Stepwise mutation of an antibody Fv against a RelE/ParE family toxin

The starting design was an antibody Fv modelled with loops from both its heavy chain (HC) and light chain (LC) lying against the target, a type II toxin-antitoxin system RelE/ParE family toxin from Isosphaeraceae. All structures were predicted, and every reported change in binding was calculated from them rather than measured.

Target sequence, possibly one domain of the protein: MKYRVVVTARARADAVEAFRWMFERSPDAAARWYVGLEKAIAALAETPMRHPVAEEESEHLGIPLRQMLYGRRRGVHRILFSIEHDVVTLHFIRHGAQGPIEH

Starting design: VH: QVQLVQSGAEVKKPGASVKVSCKASGYTFTDHYIHWVRQAPGQGLEWMGWIDPEDGETNYTQMFQGRVTMTRDTSISTAYMEVSRLRSDDTAVYYCARDRPTENAGWALDVWGKGTTVTVSS VL: QSALTQPPSASGSPGQSVTISCTGTSSDIGRYGYVSWYQQHPGKAPKLMIYEVSKRPSGVPDRFSGSKSGNTASLTVSGLQAEDEADYYCSSTGINQNLVFGGGTKLTVL

Modelled complex:
């Protein structure tokens, strides 16, 4: 089954913020990071259930969330998403060391 | 054909150092992290650390901090792992292994060298 | 970083199914960890059997399956065959990009 992937305004803003931070340090590395992020997001169309449940964030926010860990060379980011029917919705993109998500 | 070819067995005395090589072929060396894993006789697998061949960045398990050095030579597609101040309990088979490229940050060691036996005895 | 706990042994008869567990903590395998499973025959290097919790590399039979619930990952080997007799290791990948192996499980095919 192939899922439709939707990116929220908040998740898009998160991606832009991370990109800008990296761009200030290395435009080429930021560009590669962003291309890789787009590929990782697109890959959620296939078997998104294989990614671990984000139990703490799910309980905190009252939404059944899963997370995909993206990146190696520019740090690890947590892509937090939900699945409903055939739709995957990205809610947040957070750097791995960030604290709890607030409403 | 993707493969990792390791250097031959080593016999060392306590206090010495050993440097094991791992030559990669069949893929773009700088695209894949290299991990080092050891296994003492009759024991389980023990992760030692990784190196990113692109820029030489390393990450070592705490137990080996100060005793292990991982390096690479991109001109010959070869990774190296050196353990200093050897003790008898460093006797093990030392493996290099390649990370599988995926869209996410999960480690999956898809290609392994055959191992290098290092024996530390007086 | 926490060790991953596996049972030291498991067994089954040919044609049966066996499940091997791998238990960590809520701060590693439960929250951030992608789990991989490796098979190791005596005197051989480990072989990747499962990655990203439940994916199989090309060439691994579909009778090997993986899952995760809470702090516990599981490897299920169905339709047991003699060649499945080996040591099995889980591994977890954490947010700090380190790797931890479980202690290993010796699978015996009776």
């Amino acid at each position: 089954m192939k899922y439709r992937v939707v990116v929220t305004a908040r998740a898009r803003a998160d991606a832009v913020e991370a990109f800008r931070w990296m761009f200030e340090r290395s435009p080429d590395a930021a560009a590669r990071w962003y291309v890789g992020l787009e590929k990782a997001i697109a890959a959620l169309a296939e078997t998104p259930m294989r990614h671990p449940v984000a139990e703490e964030e799910s309980e905190h926010l009252g939404i059944p969330l899963r997370q995909m860990l993206y990146g190696r060379r520019r740090g690890v980011h947590r892509i937090l998403f939900s699945i409903e029917h055939d739709v995957v919705t990205l809610h947040f993109i957070r750097h791995g060391a960030q604290g709890p998500i607030e409403h | 054909q993707v493969q990792l070819v390791q250097s031959g067995a080593e016999v060392k005395k306590p206090g010495a150092s050993v440097k094991v090589s791992c030559k990669a072929s069949g893929y773009t060396f700088t695209d894949h992290y290299i991990h080092w894993v050891r296994q003492a006789p009759g024991q389980g697998l023990e992760w030692m650390g990784w190196i990113d061949p692109e820029d030489g960045e390393t990450n070592y398990t705490q137990m080996f901090q100060g005793r292990v050095t991982m390096t690479r030579d991109t001109s010959i597609s070869t990774a190296y792992m050196e353990v200093s101040r050897l003790r008898s309990d460093d006797t093990a088979v030392y493996y290099c292994a390649r990370d599988r490229p995926t869209e996410n940050a999960g480690w999956a060691l898809d290609v392994w060298g055959k191992g290098t036996t290092v024996t530390v005895s007086s | 970083q926490s060790a991953l706990t596996q049972p030291p042994s498991a067994s089954g008869s040919p044609g049966q199914s066996v499940t091997i567990s791998c238990t960590g903590t809520s701060s590693d395998i439960g929250r951030y960890g992608y789990v991989s499973w490796y098979q190791q025959h005596p005197g051989k290097a480990p072989k990747l059997m499962i990655y990203e919790v439940s994916k199989r590399p090309s060439g691994v039979p579909d009778r090997f399956s993986g899952s995760k619930s809470g702090n516990t990952a599981s490897l299920t080997v169905s339709g047991l065959q003699a060649e499945d007799e080996a040591d099995y290791y889980c591994s977890s990948t954490g947010i700090n990009q380190n790797l931890v192996f479980g202690g290993g499980t010796k699978l015996t095919v009776l």

Numbering is sequential along each chain and follows no antibody scheme. Binder residues carry the prefix HC or LC, and residues without a prefix belong to the target.

The heavy chain gathered around a target loop bearing R72 and R73. HC D99 formed a salt bridge with R72, HC D52 and HC E54 did the same with R73, and HC Y33 lay against both arginines. CDR-H3 also reached the strand residue L69 and the helix residue A40. The light chain covered the neighboring surface, including R50, H51, P52 and L69. Each step was compared with the parent sequence, meaning the best design up to that point.

In step 1, HC Y33V in CDR-H1 was computed to be unfavorable. The tyrosine had packed against both R72 and R73, whereas valine only grazed R73. New contacts appeared elsewhere, including HC T102 against R72, but HC E54 stopped packing on R73 and HC E103 left A40. A short branched side chain probably could not replace the broad ring as a surface for the arginines to rest on. The parent sequence was kept.

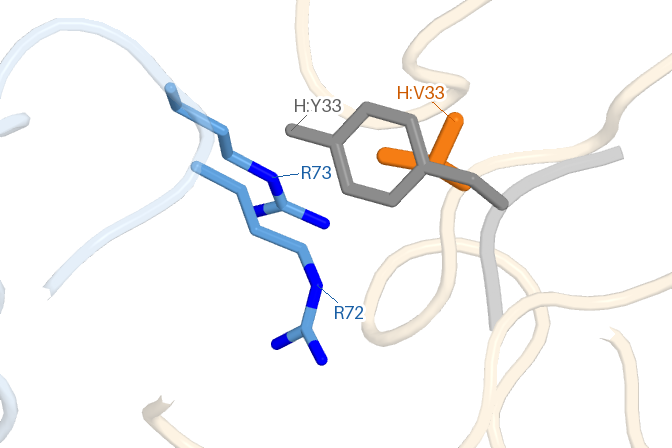
HC Y33V is shown beside R72 and R73, with the old side chain in gray, the new one in orange and target residues in blue. The close-ups each come from a single predicted structure, whose polar contacts are dashed; a bond that most other predictions lack is treated as absent in the text.

Step 2 introduced HC D99H in CDR-H3, which the calculation strongly disfavored. The aspartate had paired with R72, and with histidine in its place the complex could not be modelled with confidence, so no new contacts could be assigned. Histidine is bulkier and carries no negative charge, making the loss of that charge pairing a plausible cause. The mutation was discarded.

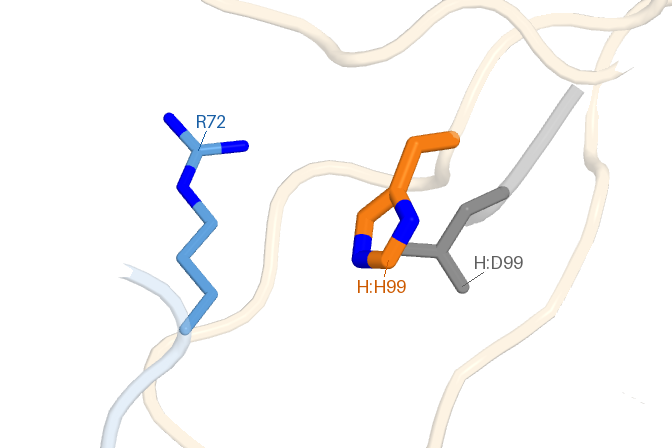
HC D99H is shown with target R72.

Step 3 combined HC E103Y in CDR-H3 with LC K55L in CDR-L2, and the pair was computed to be favorable. The glutamate had packed only on A40. Tyrosine spread across G36, K39 and A40 of the helix and Y70 of the strand, and its main chain formed a hydrogen bond with that of G71. On the light chain, leucine kept the packing on R50 while removing a positive charge that had sat close to this arginine. Wider packing and relief of repulsion could each have helped, but their contributions were not separated. Both mutations entered the parent sequence.

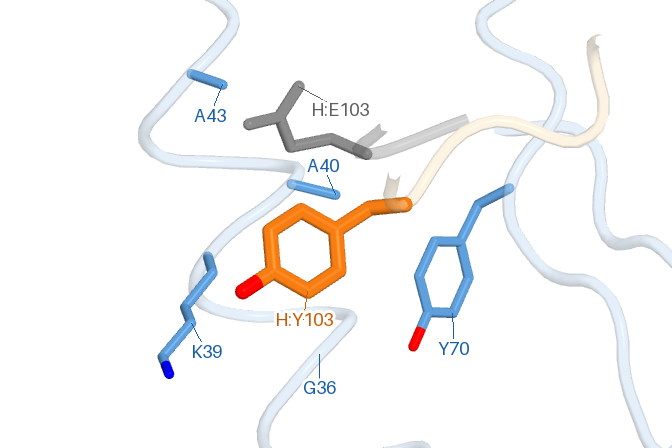
HC E103Y is shown with G36, K39, A40, A43 and Y70 of the target.

The calculation disfavored LC Y34D, made in CDR-L1 in step 4. This tyrosine had packed on H51, P52 and L69 and had hydrogen-bonded to both H51 and the main chain of L69. Aspartate held no lasting contact with the target, and LC R31 also lost its hydrogen bond to Q67. The site appeared to suit a ring that could cover nonpolar surface while presenting a hydroxyl, a combination that a short acid lacks. The tyrosine was retained.

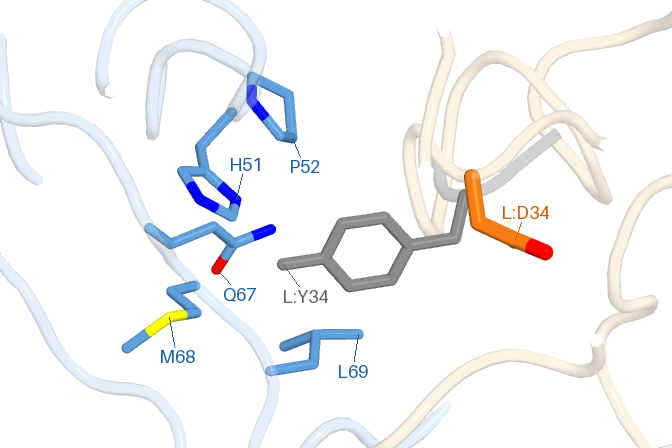
LC Y34D is shown near H51, P52, Q67, M68 and L69.

In step 5, HC N104P in CDR-H3 left the computed binding essentially unchanged. Proline gained packing on M68 but gave up the main-chain hydrogen bond that the asparagine had made to R72. The bond between HC Y103 and G71 also disappeared, as did the packing of HC Y33 on R73. The new nonpolar contact may have roughly offset these losses, and the parent sequence stood.

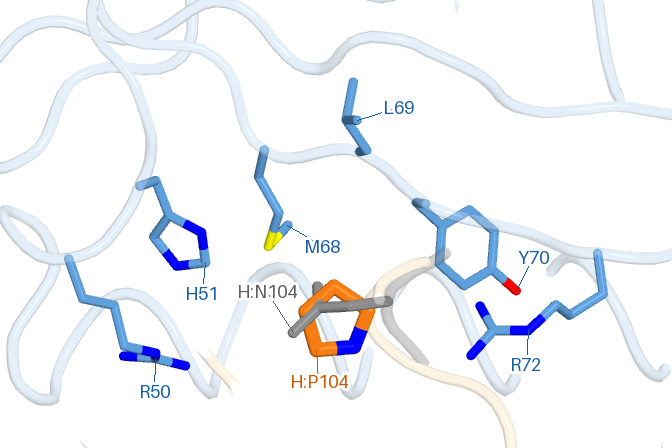
HC N104P is shown among R50, H51, M68, L69, Y70 and R72.

LC I95L, tested in CDR-L3 in step 6, was neither favored nor disfavored by the calculation. Isoleucine had only brushed V76 and G96 in the parent sequence, while leucine packed on V76. The two side chains are alike in size and hydrophobicity, and this small rearrangement seemed to matter little. It was not carried forward.

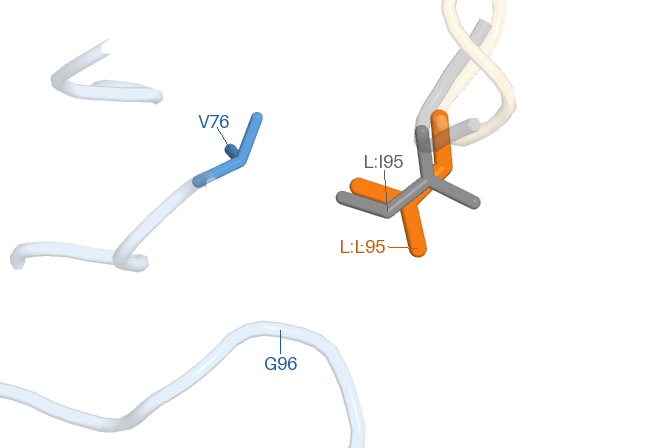
LC I95L is shown with V76 and G96.

Step 7 made HC N104T, and this mutation was favored by the calculation. Threonine preserved the main-chain hydrogen bond to R72 and added packing on M68, which the asparagine had lacked. Proline had reached M68 too, but at the expense of that bond. The comparison suggested that the position benefited from a compact side chain with some nonpolar surface, provided the loop kept its hydrogen bonding. HC T104 joined the parent sequence.

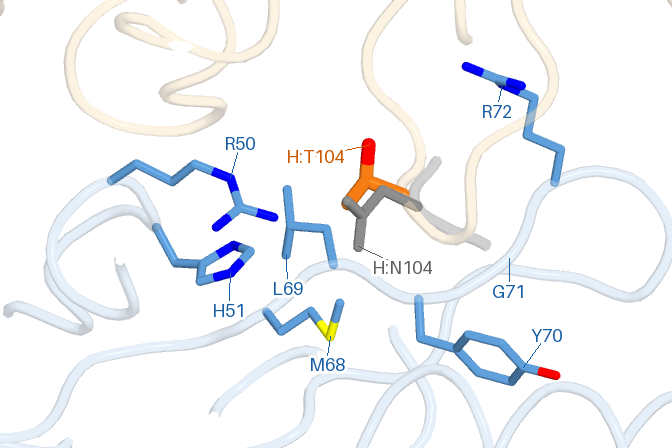
HC N104T is shown with R50, H51 and the stretch from M68 to R72.

Step 8 paired HC W107Y in CDR-H3 with LC Y32L in CDR-L1 and was computed to be about neutral. Tyrosine packed on R72 as the tryptophan had, keeping an aromatic ring beside the arginine. The light-chain leucine lost the tyrosine's packing on L69 and made only glancing contact with P52. Both changes appeared tolerable, although opposing effects could not be excluded. Neither was adopted.

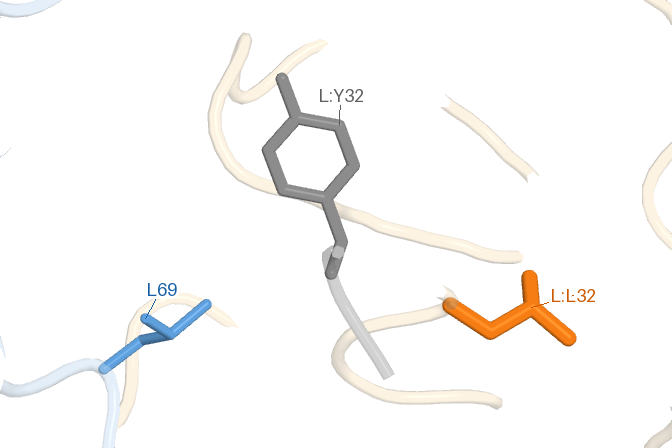
LC Y32L is shown next to L69.

In step 9, the calculation favored HC A105I in CDR-H3. In the parent sequence, alanine packed on V76 and shared a main-chain hydrogen bond with L69. Isoleucine kept both contacts, packed on L69 as well, and added a hydrogen bond from its main chain to R72. The larger aliphatic side chain probably filled the nonpolar patch between L69 and V76 more completely and may have steadied the loop against R72. This design became the parent sequence.

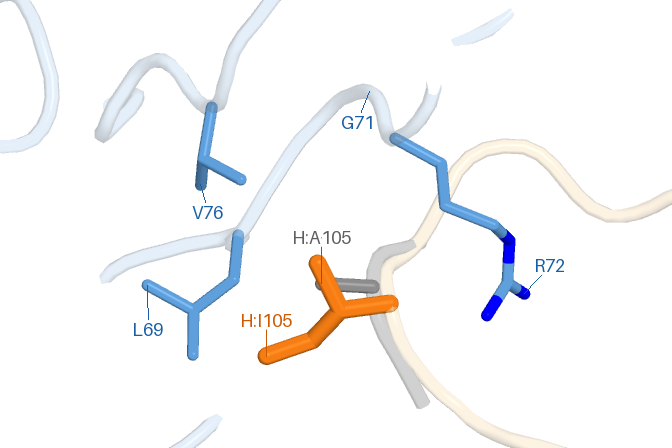
HC A105I is shown with L69, G71, R72 and V76.

Step 10 brought together LC G33A in CDR-L1 and LC I95L, with no appreciable change in computed binding. Neither glycine nor alanine at LC position 33 engaged the target consistently. LC I95, which by then packed on P100, gave way to a leucine that lightly touched L69 and V76. The shifting partners of this position, together with the result of step 6, suggested a peripheral role. The parent sequence was unchanged.

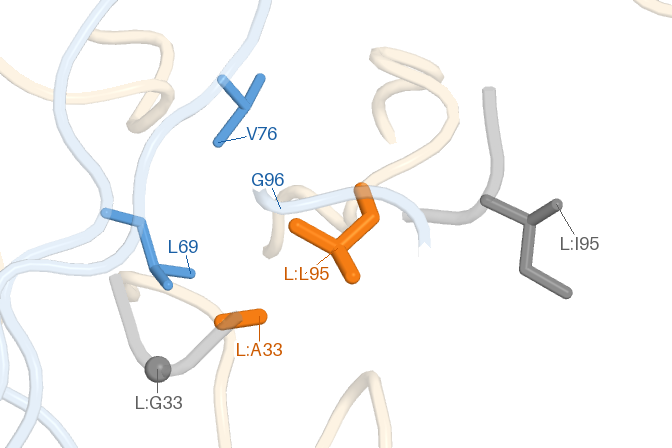
LC I95L and LC G33A are shown with L69, V76 and G96, with the old binder laid onto the new pose.

HC G106F, introduced in CDR-H3 in step 11, was computed to be strongly unfavorable. The glycine main chain had hydrogen-bonded to R72, whereas phenylalanine lost this bond and made only marginal contact with L69. The disturbance extended further, as HC T30 lost its hydrogen bond to R73, HC Y33 its packing on R73, and HC Y103 its packing on A40. HC E54 gained a salt bridge with R32. These changes suggested that the loop could not hold a large side chain here without shifting the heavy chain on the target. Glycine was kept.

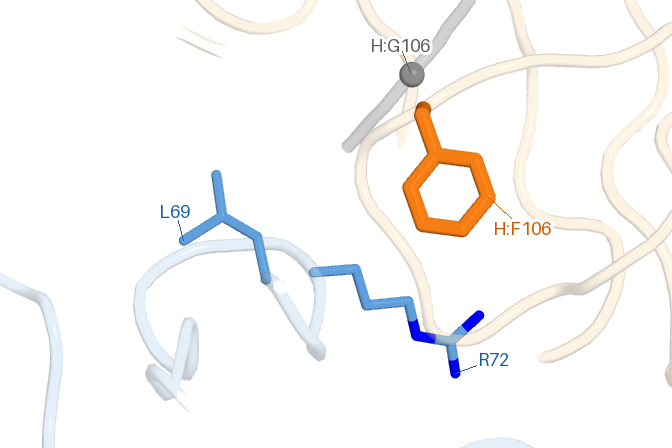
HC G106F is shown with L69 and R72.

Step 12 combined HC Y33F with HC G106D and was disfavored by the calculation. Phenylalanine still packed on R73 but no longer on R72. Aspartate found no stable partner, despite a charge that might have suited the nearby arginine, and the main-chain bonds to R72 from HC positions 104 and 106 were both lost. LC I95 gained packing on V76 and LC Q97 a hydrogen bond to the R72 main chain. Weaker engagement of R72 was a likely cause, but the penalty could not be assigned to either mutation alone. Both were dropped.

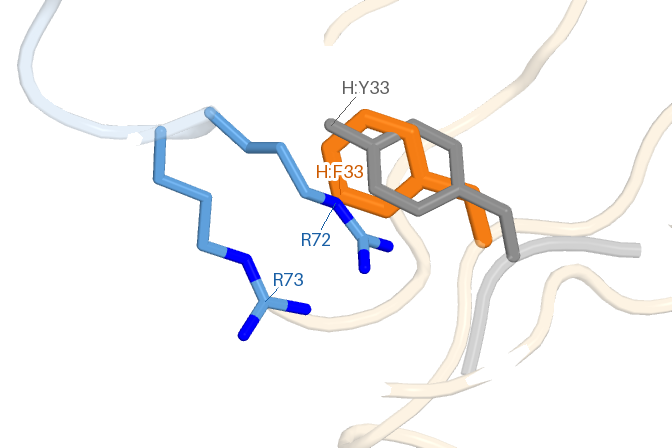
HC Y33F is shown beside R72 and R73.

In step 13, HC G106K was heavily disfavored by the calculation. Lysine hydrogen-bonded to the main chain of L69, but the bond that glycine had made to R72 was gone. HC T30 and HC E54 both lost their hold on R73, with HC E54 pairing with R32 instead and HC E57 moving against R73. Charge repulsion may have contributed. However, aromatic, acidic and basic replacements had all lost the same bond to R72, which pointed more toward a need for the small size or backbone freedom of glycine. The mutation was not retained.

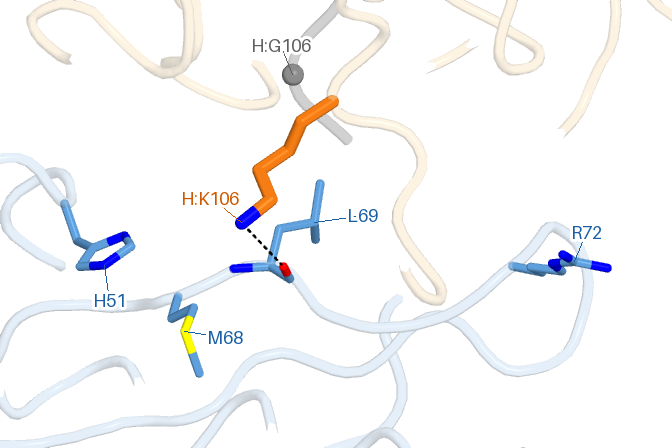
HC G106K is shown with H51, M68, L69 and R72.

Step 14 tested HC Y33M, which was computed to be unfavorable. Methionine only skimmed R72 and R73, both of which the tyrosine had packed against. As with valine, hydrophobicity alone seemed insufficient, consistent with a preference for a flat aromatic face beside the arginines. HC Y33 remained in place.

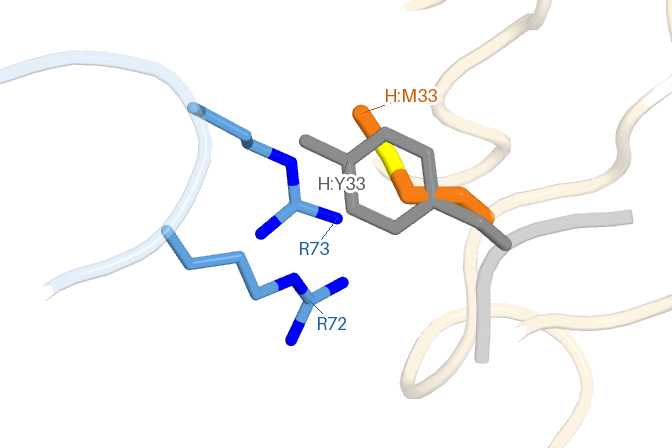
HC Y33M is shown with R72 and R73.

In step 15, HC D99E made little difference to the computed binding. Glutamate maintained the salt bridge with R72, while the contacts around R73 were redistributed. That arginine gained a hydrogen bond from HC Y33, a salt bridge from HC D55 and packing from HC E57, but lost its bond to HC T30 and packing from HC Y33 and HC E54. Set beside the histidine result, this suggested that negative charge mattered more than exact side-chain length. The parent sequence kept its aspartate.

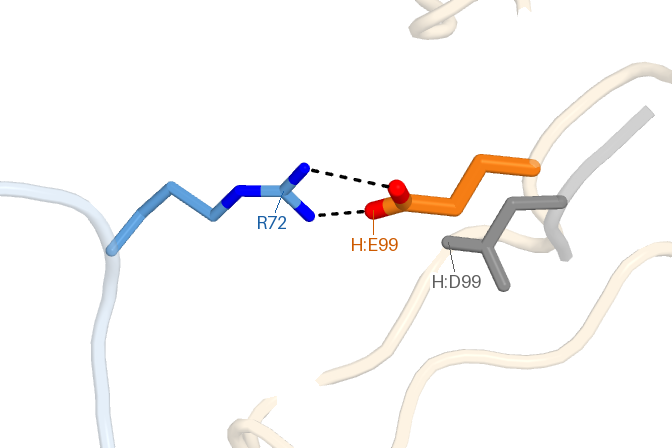
HC D99E is shown with target R72.

The best design overall was the one produced in step 9, carrying HC E103Y, HC N104T, HC A105I and LC K55L. It was strongly favored over the starting design by the calculation, and its interface was predicted with confidence.

Final design: VH: QVQLVQSGAEVKKPGASVKVSCKASGYTFTDHYIHWVRQAPGQGLEWMGWIDPEDGETNYTQMFQGRVTMTRDTSISTAYMEVSRLRSDDTAVYYCARDRPTYTIGWALDVWGKGTTVTVSS VL: QSALTQPPSASGSPGQSVTISCTGTSSDIGRYGYVSWYQQHPGKAPKLMIYEVSLRPSGVPDRFSGSKSGNTASLTVSGLQAEDEADYYCSSTGINQNLVFGGGTKLTVL

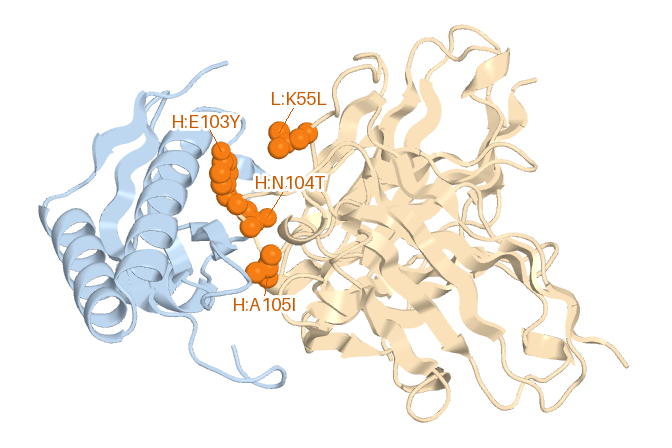
The whole final complex is shown with the target in pale blue, the binder in pale orange and the side chains that differ from the start as orange spheres.

Taken together, the predictions favored a binder built around the target's R72 and R73. R72 was best served by an acid at HC 99, either aspartate or glutamate, and by main-chain hydrogen bonds from HC 104 to 106, with an aromatic ring at HC 107 alongside. Tyrosine at HC 33 packed on both arginines, and HC D52 and HC E54, which were never varied, paired with R73. The calculation also favored threonine at HC 104 against M68, isoleucine at HC 105 against L69 and V76, and tyrosine at LC 34 against H51, P52 and L69. Tyrosine at HC 103, spanning the helix and Y70, and uncharged leucine at LC 55, beside R50, were favored as a pair. The predictions argued against replacing glycine at HC 106, removing the charge at HC 99, or exchanging the tyrosines at HC 33 and LC 34 for nonaromatic side chains.